# Substitutions in a nanobody against an HU domain-containing protein

The target is an HU domain-containing protein: MATIRETILEYPSIEDMESFLDKVVFVKRGINPEAECTTENMKQVGLCVADTYAMLVNSQDFSENKLSITHPRSFYVQTAKQLYIENGEPEKAGKLGKRIIIKGKAGNRW

The starting nanobody, numbered sequentially rather than by an antibody scheme: ELQLVESGGGLVQAGGSLTVSCAASGFTFSNYPMGWSRQAPGKERELVAYITIRGRTIYEDTVKGRFTISRDNAKNTLYLQMNSLKPEDTAMYYCARHFGFTRSPDYWGQGTQVTVSG

A model of the two together, with the target as the first chain:
């Protein structure tokens, strides 16, 4: 039986972000991290990971001793974008440091 | 070339058991979470079982306690043991590779049919 916390911790570098998860992400999204992870709540789990990676990539301290960064920045950006898009928050994917996709002559999809 | 090949489907009476398997090739199997999804006629494909890189298992509520997902990284093979089968379990079952911990797979096979009569 896997809890939401245990499942999220399988993502790279999440263990260095547990304070942010506990104090910000789980509170903001109303998530009980000790609840069982199911196929129905995986949407919320994915969004929690995306929020955490969005914070991670916006910090300038990837190489600092307190962060176990094991992948290039692009991995965390792309993972967060994919998780936002597939779980119904695509506007947050557009904000992740690339450019804001503004309606123009052609509607863009990633 | 990346391939996922399901096998082991068939016709089973209600209350019976069946194991389907999936042979994976063309990628480092142990680096990916894997899952089984199913699609019944007229319904959308749904994720029914998921196994993480570290072997943690996640199930859809209606199969929990009856289905067991497992993986054998040495054989590049994913399994779904299905017990206490019901007619509503009738579906095409797809082996799926997932990216990170995502509900939507980035690759899946052609499927194997499981039909539960009775």
């Amino acid at each position: 039986m896997a809890t939401i916390r245990e499942t999220i911790l399988e993502y790279p570098s999440i263990e260095d972000m547990e304070s942010f998860l506990d104090k910000v992400v789980f509170v903001k999204r109303g998530i009980n991290p000790e609840a069982e992870c199911t196929t129905e709540n995986m949407k919320q789990v994915g969004l929690c990971v995306a929020d955490t990676y969005a914070m991670l990539v916006n910090s300038q301290d990837f190489s600092e001793n307190k962060l176990s960064i094991t992948h290039p920045r692009s991995f965390y950006v792309q993972t967060a974008k994919q998780l936002y898009i597939e779980n119904g928050e695509p506007e947050k994917a557009g904000k992740l440091g690339k450019r804001i996709i503004i309606k123009g002559k052609a509607g863009n999809r990633w | 070339e990346l391939q996922l090949v399901e096998s082991g489907g068939g016709l089973v009476q209600a209350g019976g058991s069946l194991t389907v398997s999936c042979a994976a090739s063309g990628f480092t199997f142990s680096n990916y979470p894997m899952g089984w999804s199913r699609q019944a006629p007229g319904k959308e494909r749904e994720l029914v079982a998921y196994i993480t890189i570290r072997g943690r298992t996640i199930y859809e509520d209606t199969v929990k306690g009856r289905f067991t997902i497992s993986r054998d990284n040495a054989k590049n093979t994913l399994y779904l043991q299905m017990n206490s089968l019901k007619p509503e379990d009738t579906a095409m079952y797809y082996c799926a590779r997932h990216f990170g911990f995502t509900r939507s797979p980035d690759y899946w096979g052609q499927g194997t049919q499981v039909t539960v009569s009775g």

Every structure and binding outcome here is a computational prediction, not a measurement.

## Lysine in place of Arg54, arginine in place of Gly100

Problem: The binder's Arg54 rests against target Glu10, while its Gly100 grazes target Tyr11. With lysine and arginine there, would you expect a stronger or weaker binder?

Solution: Stronger, by prediction, so this candidate becomes the incumbent, the design to build on. Lys54 still meets target Glu10 and Arg100 finds no lasting partner, leaving the gain unexplained.

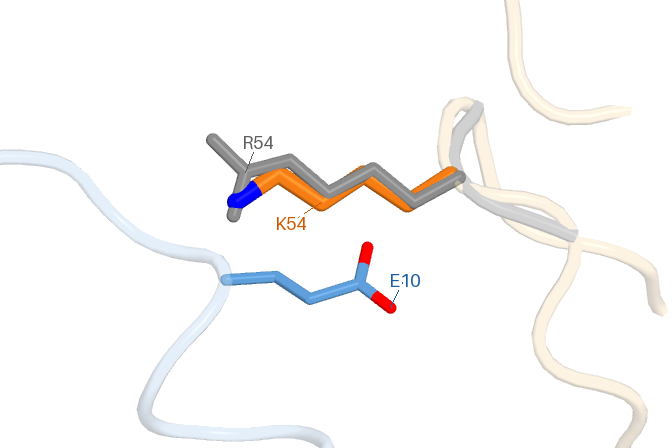
Lysine (orange) in place of Arg54 (gray) by target Glu10 (blue), with the old binder overlaid on the new pose. Here and below, any dashes link polar atoms that lie close in one sampled model; only those that persist from model to model count as bonds in the text.

## Leucine in place of Thr57, tyrosine in place of Phe101

Problem: Thr57 brushes target Met1 and Ala2; Phe101 touches target Tyr11 and Pro12, with a backbone hydrogen bond to the former. Does this candidate gain or lose affinity?

Solution: It gains predicted affinity, and both substitutions stay. Tyr101 loses the hydrogen bond but reaches target Phe75, while Leu57 remains peripheral. The added aromatic contact may help, though neither change is tested alone.

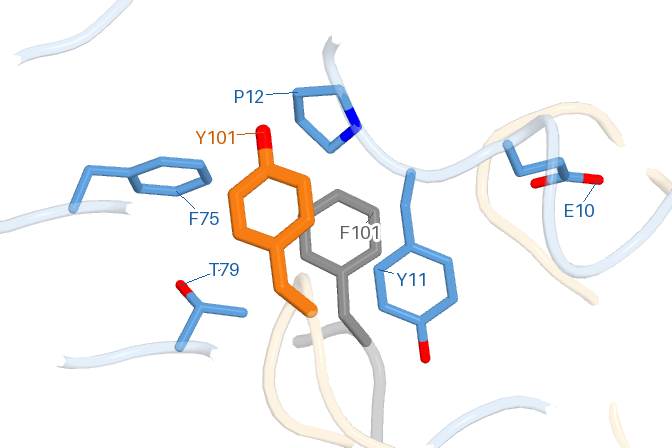
Tyrosine in place of Phe101, near target Tyr11, Pro12 and Phe75.

## Asparagine in place of Arg56, serine in place of Ile58, threonine in place of Arg103

Problem: Arg56 forms a salt bridge with target Glu10. Ile58 covers the target's Cys37–Thr39 loop and Met42, and Arg103 hydrogen-bonds to target Glu86 and Asn87. Any binding penalty from these substitutions?

Solution: Yes, a large predicted penalty, and the incumbent stays. No reliable bound arrangement emerges, plausibly because charge pairing and nonpolar packing are removed together.

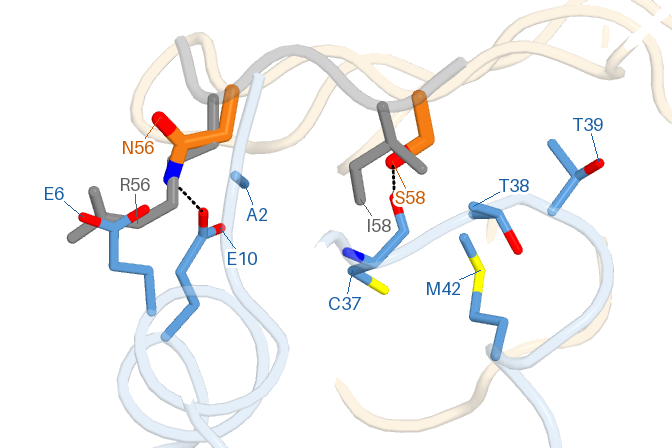
Serine in place of Ile58 and asparagine in place of Arg56, with target Glu6, Glu10 and Cys37–Thr39.

## Tryptophan in place of Thr102

Problem: Thr102, in the binder's CDR3 loop, lies against target Gln82, Leu83 and Glu86, hydrogen-bonding to the last. Would tryptophan be a step backward?

Solution: No, a predicted step forward, and it is kept. Trp102 touches target Gln82 and Leu83, while the binder's Tyr101 and Ser104 gain backbone hydrogen bonds to target Tyr11 and Glu86. The benefit may come from how the surrounding loop settles.

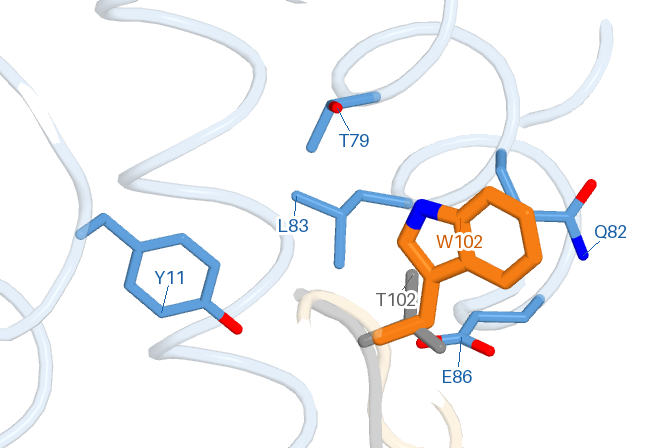
Tryptophan in place of Thr102, beside target Gln82, Leu83 and Glu86.

## Asparagine in place of Ile58, leucine in place of Tyr101

Problem: Ile58 sits on target Cys37–Thr39 and Met42, and Tyr101 on target Tyr11, Pro12 and Phe75. Would these replacements make a stronger or weaker binder?

Solution: Much weaker, the prediction says, and both are dropped. The nanobody cannot be placed with confidence, perhaps because two separate packing sites are disturbed at once.

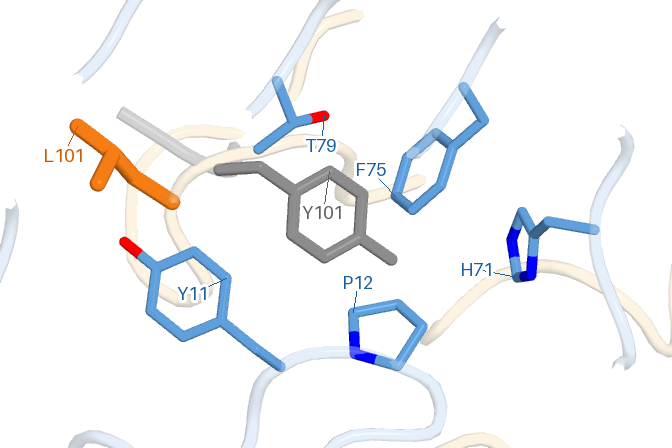
Leucine in place of Tyr101, with target Tyr11, Pro12 and Phe75.

## Arginine in place of Thr52, leucine in place of Tyr101

Problem: Thr52, in CDR2, hydrogen-bonds to target Glu10, while Tyr101 meets target Tyr11, Pro12 and Phe75. Is affinity gained or lost?

Solution: Predicted affinity falls sharply, so the incumbent holds. There is no trustworthy pose to inspect. Arginine complements glutamate in charge but may be too long here; the leucine could also be responsible.

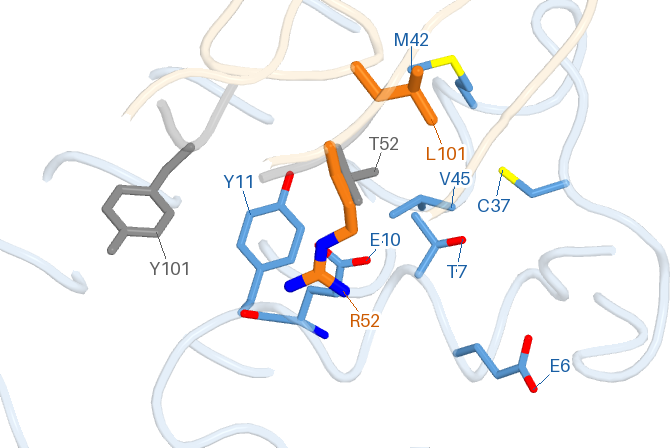
Arginine in place of Thr52 and leucine in place of Tyr101, overlaid on the earlier pose near target Glu10 and Tyr11.

## Lysine in place of Thr52, serine in place of Trp102

Problem: Thr52 bonds to target Glu10, and Trp102 leans on target Gln82 and Leu83. Any penalty from lysine and serine?

Solution: Yes, a heavy one in the prediction, and neither is kept. The binding geometry becomes uncertain, possibly from losing both a short hydrogen bond and helix packing.

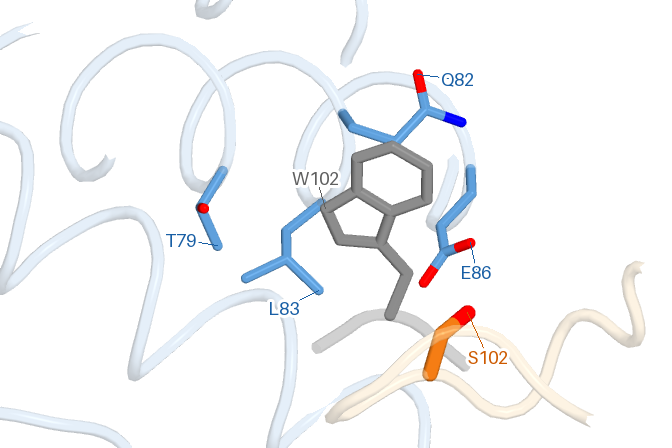
Serine in place of Trp102, overlaid on the earlier pose by target Gln82, Leu83 and Glu86.

## Leucine in place of Arg103, glutamate in place of Asp106

Problem: Arg103 touches target Met42 and hydrogen-bonds to target Glu86 and Asn87; the binder's Asp106 has no consistent contact. Would these substitutions set the binder back?

Solution: No, predicted binding improves, giving a new incumbent. Leu103 gives up the side-chain hydrogen bonds but retains the backbone bond to target Glu86 and the contact with target Met42. Glu106 remains unengaged. Leucine may better suit the nonpolar methionine, although its share of the gain is unknown.

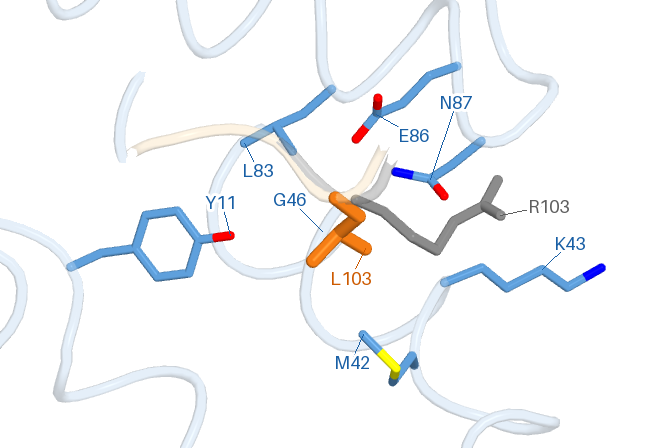
Leucine in place of Arg103, near target Met42, Glu86 and Asn87.

## Leucine in place of Ile58, asparagine in place of both Tyr59 and Trp102

Problem: Ile58 covers target Cys37–Thr39 and Met42, Tyr59 bonds backbone to backbone with target Thr39, and Trp102 spans target Thr79, Gln82 and Leu83. Is this candidate stronger or weaker?

Solution: Far weaker as modelled, and it is discarded. No dependable pose appears. Leucine branches differently from isoleucine and may fit the target loop poorly, but three simultaneous changes obscure the cause.

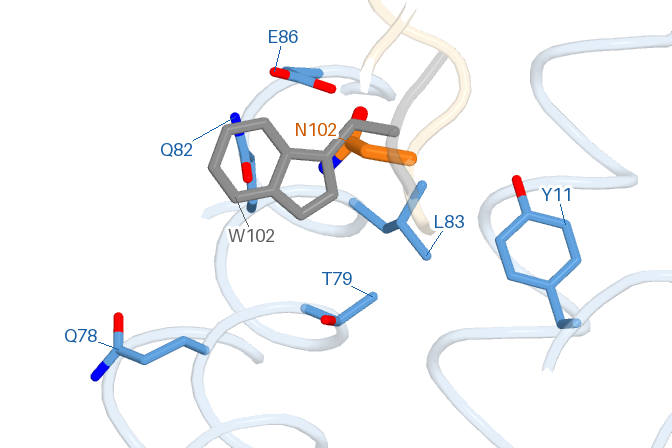
Asparagine in place of Trp102, with target Thr79, Gln82 and Leu83.

## Histidine in place of Thr52, phenylalanine in place of Leu57

Problem: Thr52 hydrogen-bonds to target Glu10, and Leu57 skims target Ala2. Does a candidate with rings at both positions gain or lose affinity?

Solution: It loses a great deal of predicted affinity and is set aside. Its placement is unresolved; histidine may be unable to reproduce threonine's bond.

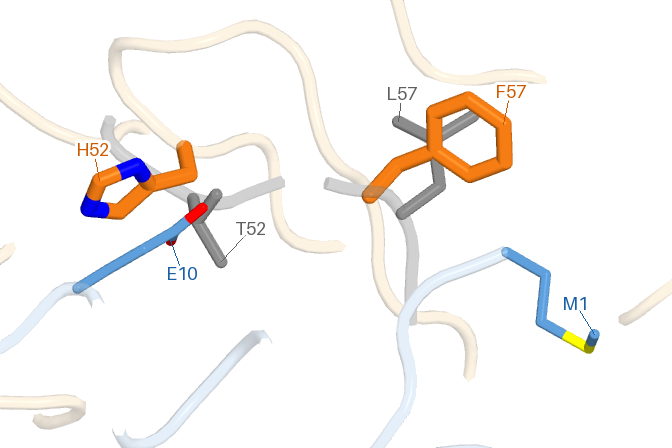
Histidine in place of Thr52 and phenylalanine in place of Leu57, with target Met1 and Glu10.

## Threonine in place of Trp102

Problem: Trp102 lies along target Thr79, Gln82 and Leu83. Any penalty from restoring threonine?

Solution: None predicted, and no bonus either, so tryptophan stays. Thr102 loses target Thr79 but recovers its hydrogen bond to target Glu86, perhaps an even trade. Tryptophan's earlier advantage apparently depends on the surrounding sequence.

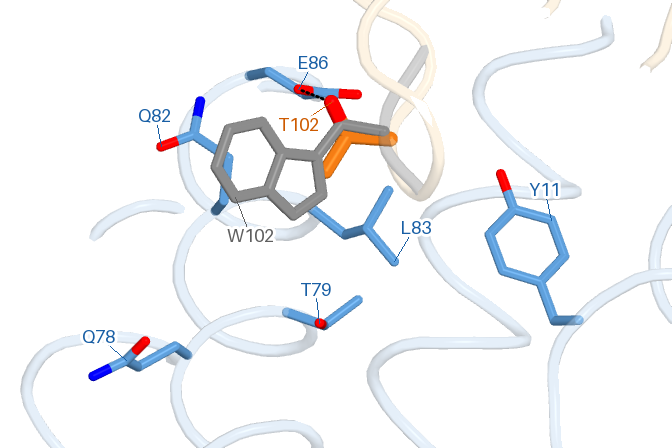
Threonine in place of Trp102, by target Thr79, Gln82, Leu83 and Glu86.

## Alanine in place of Thr52, leucine in place of Ile53

Problem: Thr52 hydrogen-bonds to target Glu10, which the binder's Ile53 only grazes. Would this pair be a step backward?

Solution: Yes, computed binding worsens greatly, and the incumbent remains. Both new residues merely brush target Glu10. Alanine lacks a hydroxyl, so the missing hydrogen bond is the likeliest cause, consistent with the other replacements of Thr52.

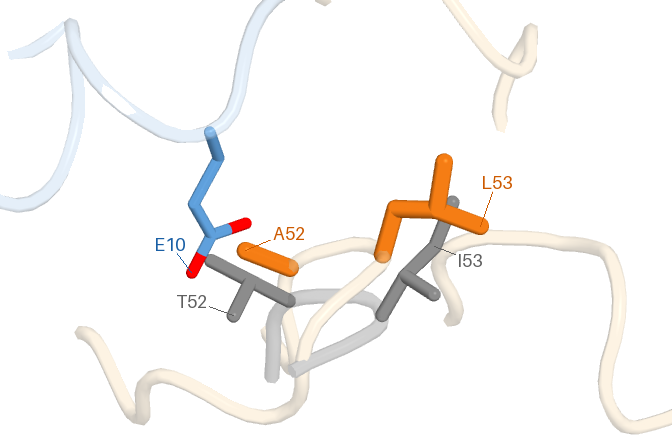
Alanine in place of Thr52 and leucine in place of Ile53, beside target Glu10.

## Phenylalanine in place of His98, serine in place of Trp102

Problem: The binder's His98 has no regular partner, while Trp102 touches target Thr79, Gln82 and Leu83. Would you call the result stronger or weaker?

Solution: Weaker, by prediction, so neither carries forward. Phe98 stays unengaged. Ser102 hydrogen-bonds to target Glu86 but gives up the helix packing, and the binder's Ser104 loses its backbone bond to that glutamate. A hydroxyl without packing may be insufficient.

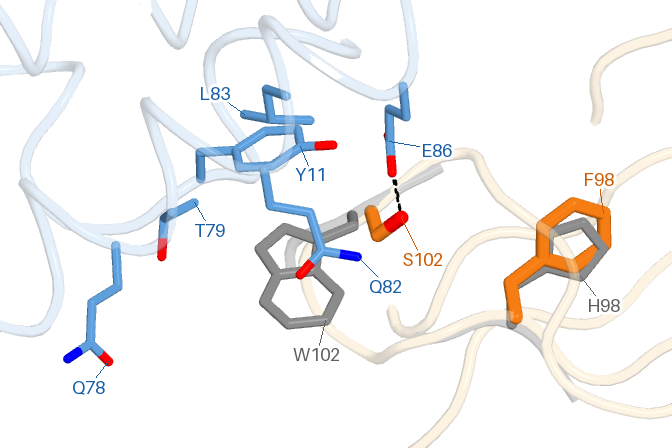
Serine in place of Trp102 and phenylalanine in place of His98, with target Gln82, Leu83 and Glu86.

## Lysine in place of Arg56

Problem: Arg56 touches target Ala2 and forms salt bridges with target Glu6 and Glu10. Does lysine gain or lose affinity?

Solution: Neither; predicted affinity is about the same, and arginine stays. Lys56 still touches target Ala2 and Glu6 but pairs its charge only with Glu10, suggesting that this bridge suffices.

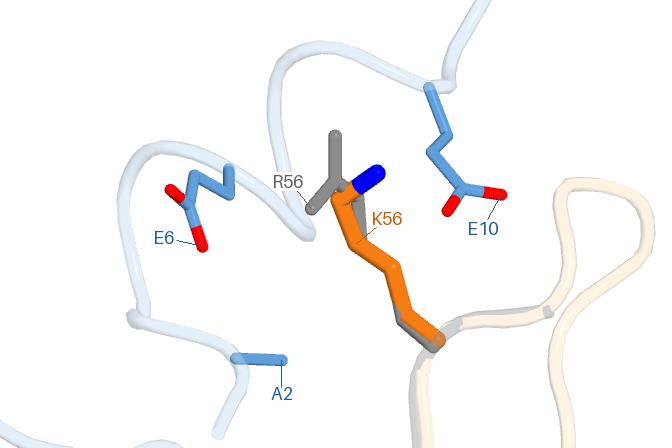
Lysine in place of Arg56, near target Ala2, Glu6 and Glu10.

## Phenylalanine in place of Ile58, glutamine in place of Tyr59

Problem: Ile58 nestles against target Cys37–Thr39 and Met42, and Tyr59's backbone bonds to target Thr39. Any binding penalty here?

Solution: Yes, a large computed penalty, and the candidate is dropped. No convincing complex forms in the prediction. Phenylalanine may crowd the target loop, or losing the tyrosine may unsettle the binder's strand.

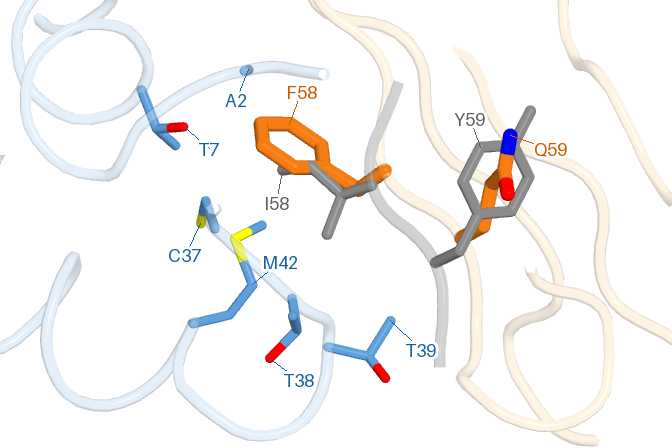
Phenylalanine in place of Ile58 and glutamine in place of Tyr59, with target Cys37–Thr39 and Met42.

## Arginine in place of Ile53, glycine in place of Phe99, leucine in place of Trp102

Problem: Ile53 grazes target Glu10, the binder's Phe99 has no stable contact, and Trp102 covers target Thr79, Gln82 and Leu83. Would this trio be a step backward?

Solution: No, a predicted step forward, and all three join the incumbent. Leu102 fits against target Gln82, Leu83 and Glu86; Arg53 only skims target Glu10, and Gly99 stays unengaged. Leucine's fit, positive charge near an acidic patch and loop flexibility could each contribute.

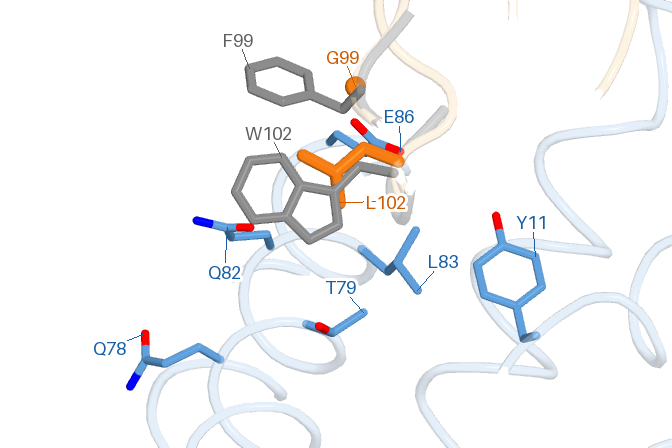
Leucine in place of Trp102 and glycine in place of Phe99, with target Gln82, Leu83 and Glu86.

## Phenylalanine in place of Tyr101, tyrosine in place of Leu103

Problem: Tyr101 touches target Pro12 and Phe75; Leu103 meets target Met42 and makes a backbone bond to target Glu86. Do these substitutions give a stronger or weaker binder?

Solution: Much weaker as predicted, so the incumbent stands. Yet both positions keep their partners and add target Tyr11, and Tyr103 also reaches target Val45 and Gly46. The contacts do not explain the loss.

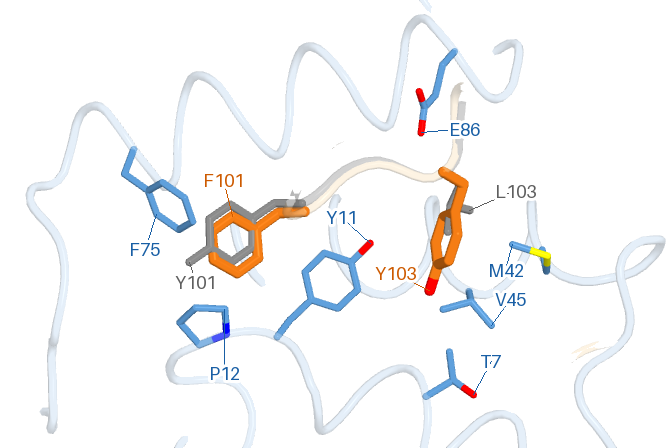
Tyrosine in place of Leu103 and phenylalanine in place of Tyr101, near target Tyr11, Met42 and Phe75.

## Phenylalanine in place of Tyr50, valine in place of Ile58, tryptophan in place of Tyr59

Problem: Tyr50 touches target Met42, Ile58 lies on target Cys37–Thr39, and Tyr59's backbone bonds to target Thr39. Does affinity rise or fall?

Solution: Predicted affinity falls steeply, and none is retained. All three replacements preserve those contacts, so the cause is unclear.

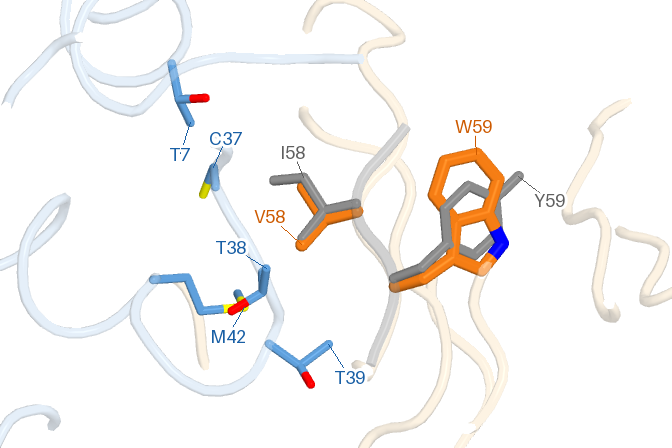
Valine in place of Ile58 and tryptophan in place of Tyr59, by target Cys37–Thr39 and Met42.

## Tyrosine in place of Leu102

Problem: Leu102 rests on target Gln82, Leu83 and Glu86. Any penalty from tyrosine?

Solution: None predicted, nor any bonus, so leucine stays. Tyr102 touches target Thr79 and Gln82, while the binder's Ser104 adds packing against target Glu86. This helix surface seems to accept several shapes.

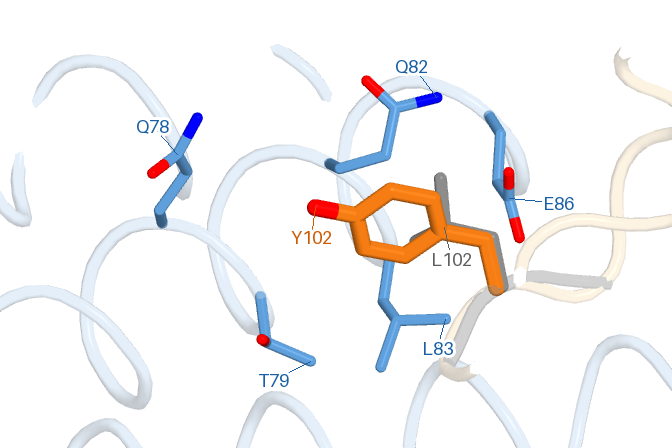
Tyrosine in place of Leu102, beside target Thr79, Gln82 and Glu86.

## What this target wants from a binder

The best design overall is: ELQLVESGGGLVQAGGSLTVSCAASGFTFSNYPMGWSRQAPGKERELVAYITRKGRLIYEDTVKGRFTISRDNAKNTLYLQMNSLKPEDTAMYYCARHGRYLLSPEYWGQGTQVTVSG

It carries Arg53, Lys54, Leu57, Gly99, Arg100, Tyr101, Leu102, Leu103 and Glu106. It is predicted to bind far better than the starting nanobody, with a confidently modelled interface.

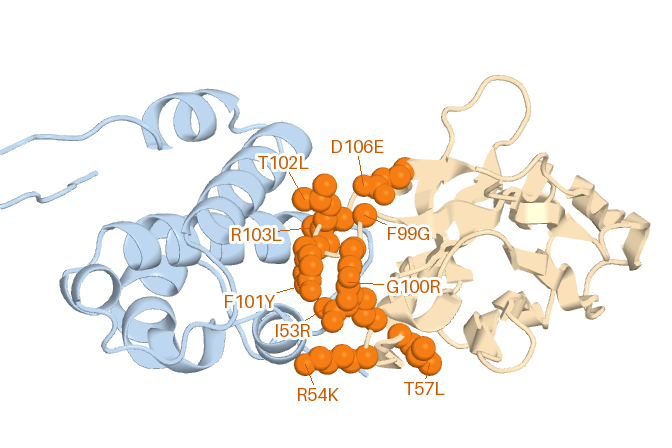
The final complex, with the target pale blue, the binder pale orange and the changed side chains as orange spheres.

In the binder's CDR2, the predictions favor threonine at 52 to hydrogen-bond with target Glu10, and arginine or lysine at 56 to pair with the same acidic patch. They also favor keeping Ile58 and Tyr59 along the target's Cys37–Thr39 loop, and Tyr50 against target Met42. Every candidate that replaces Thr52 or Ile58 fares far worse, though always alongside other substitutions.

In CDR3, they favor tyrosine at 101 against target Pro12 and Phe75, and leucine at 103 against target Met42, with backbone bonds from positions 103 and 104 to target Glu86. Position 102 is more tolerant: leucine, tyrosine, tryptophan and threonine all find packing on the target helix around Gln82.

The predictions argue against serine or asparagine at 102, leucine at 101 and tyrosine at 103, each seen only in combination. They also caution against assuming that a conservative substitution is harmless, or that more contacts mean a better design.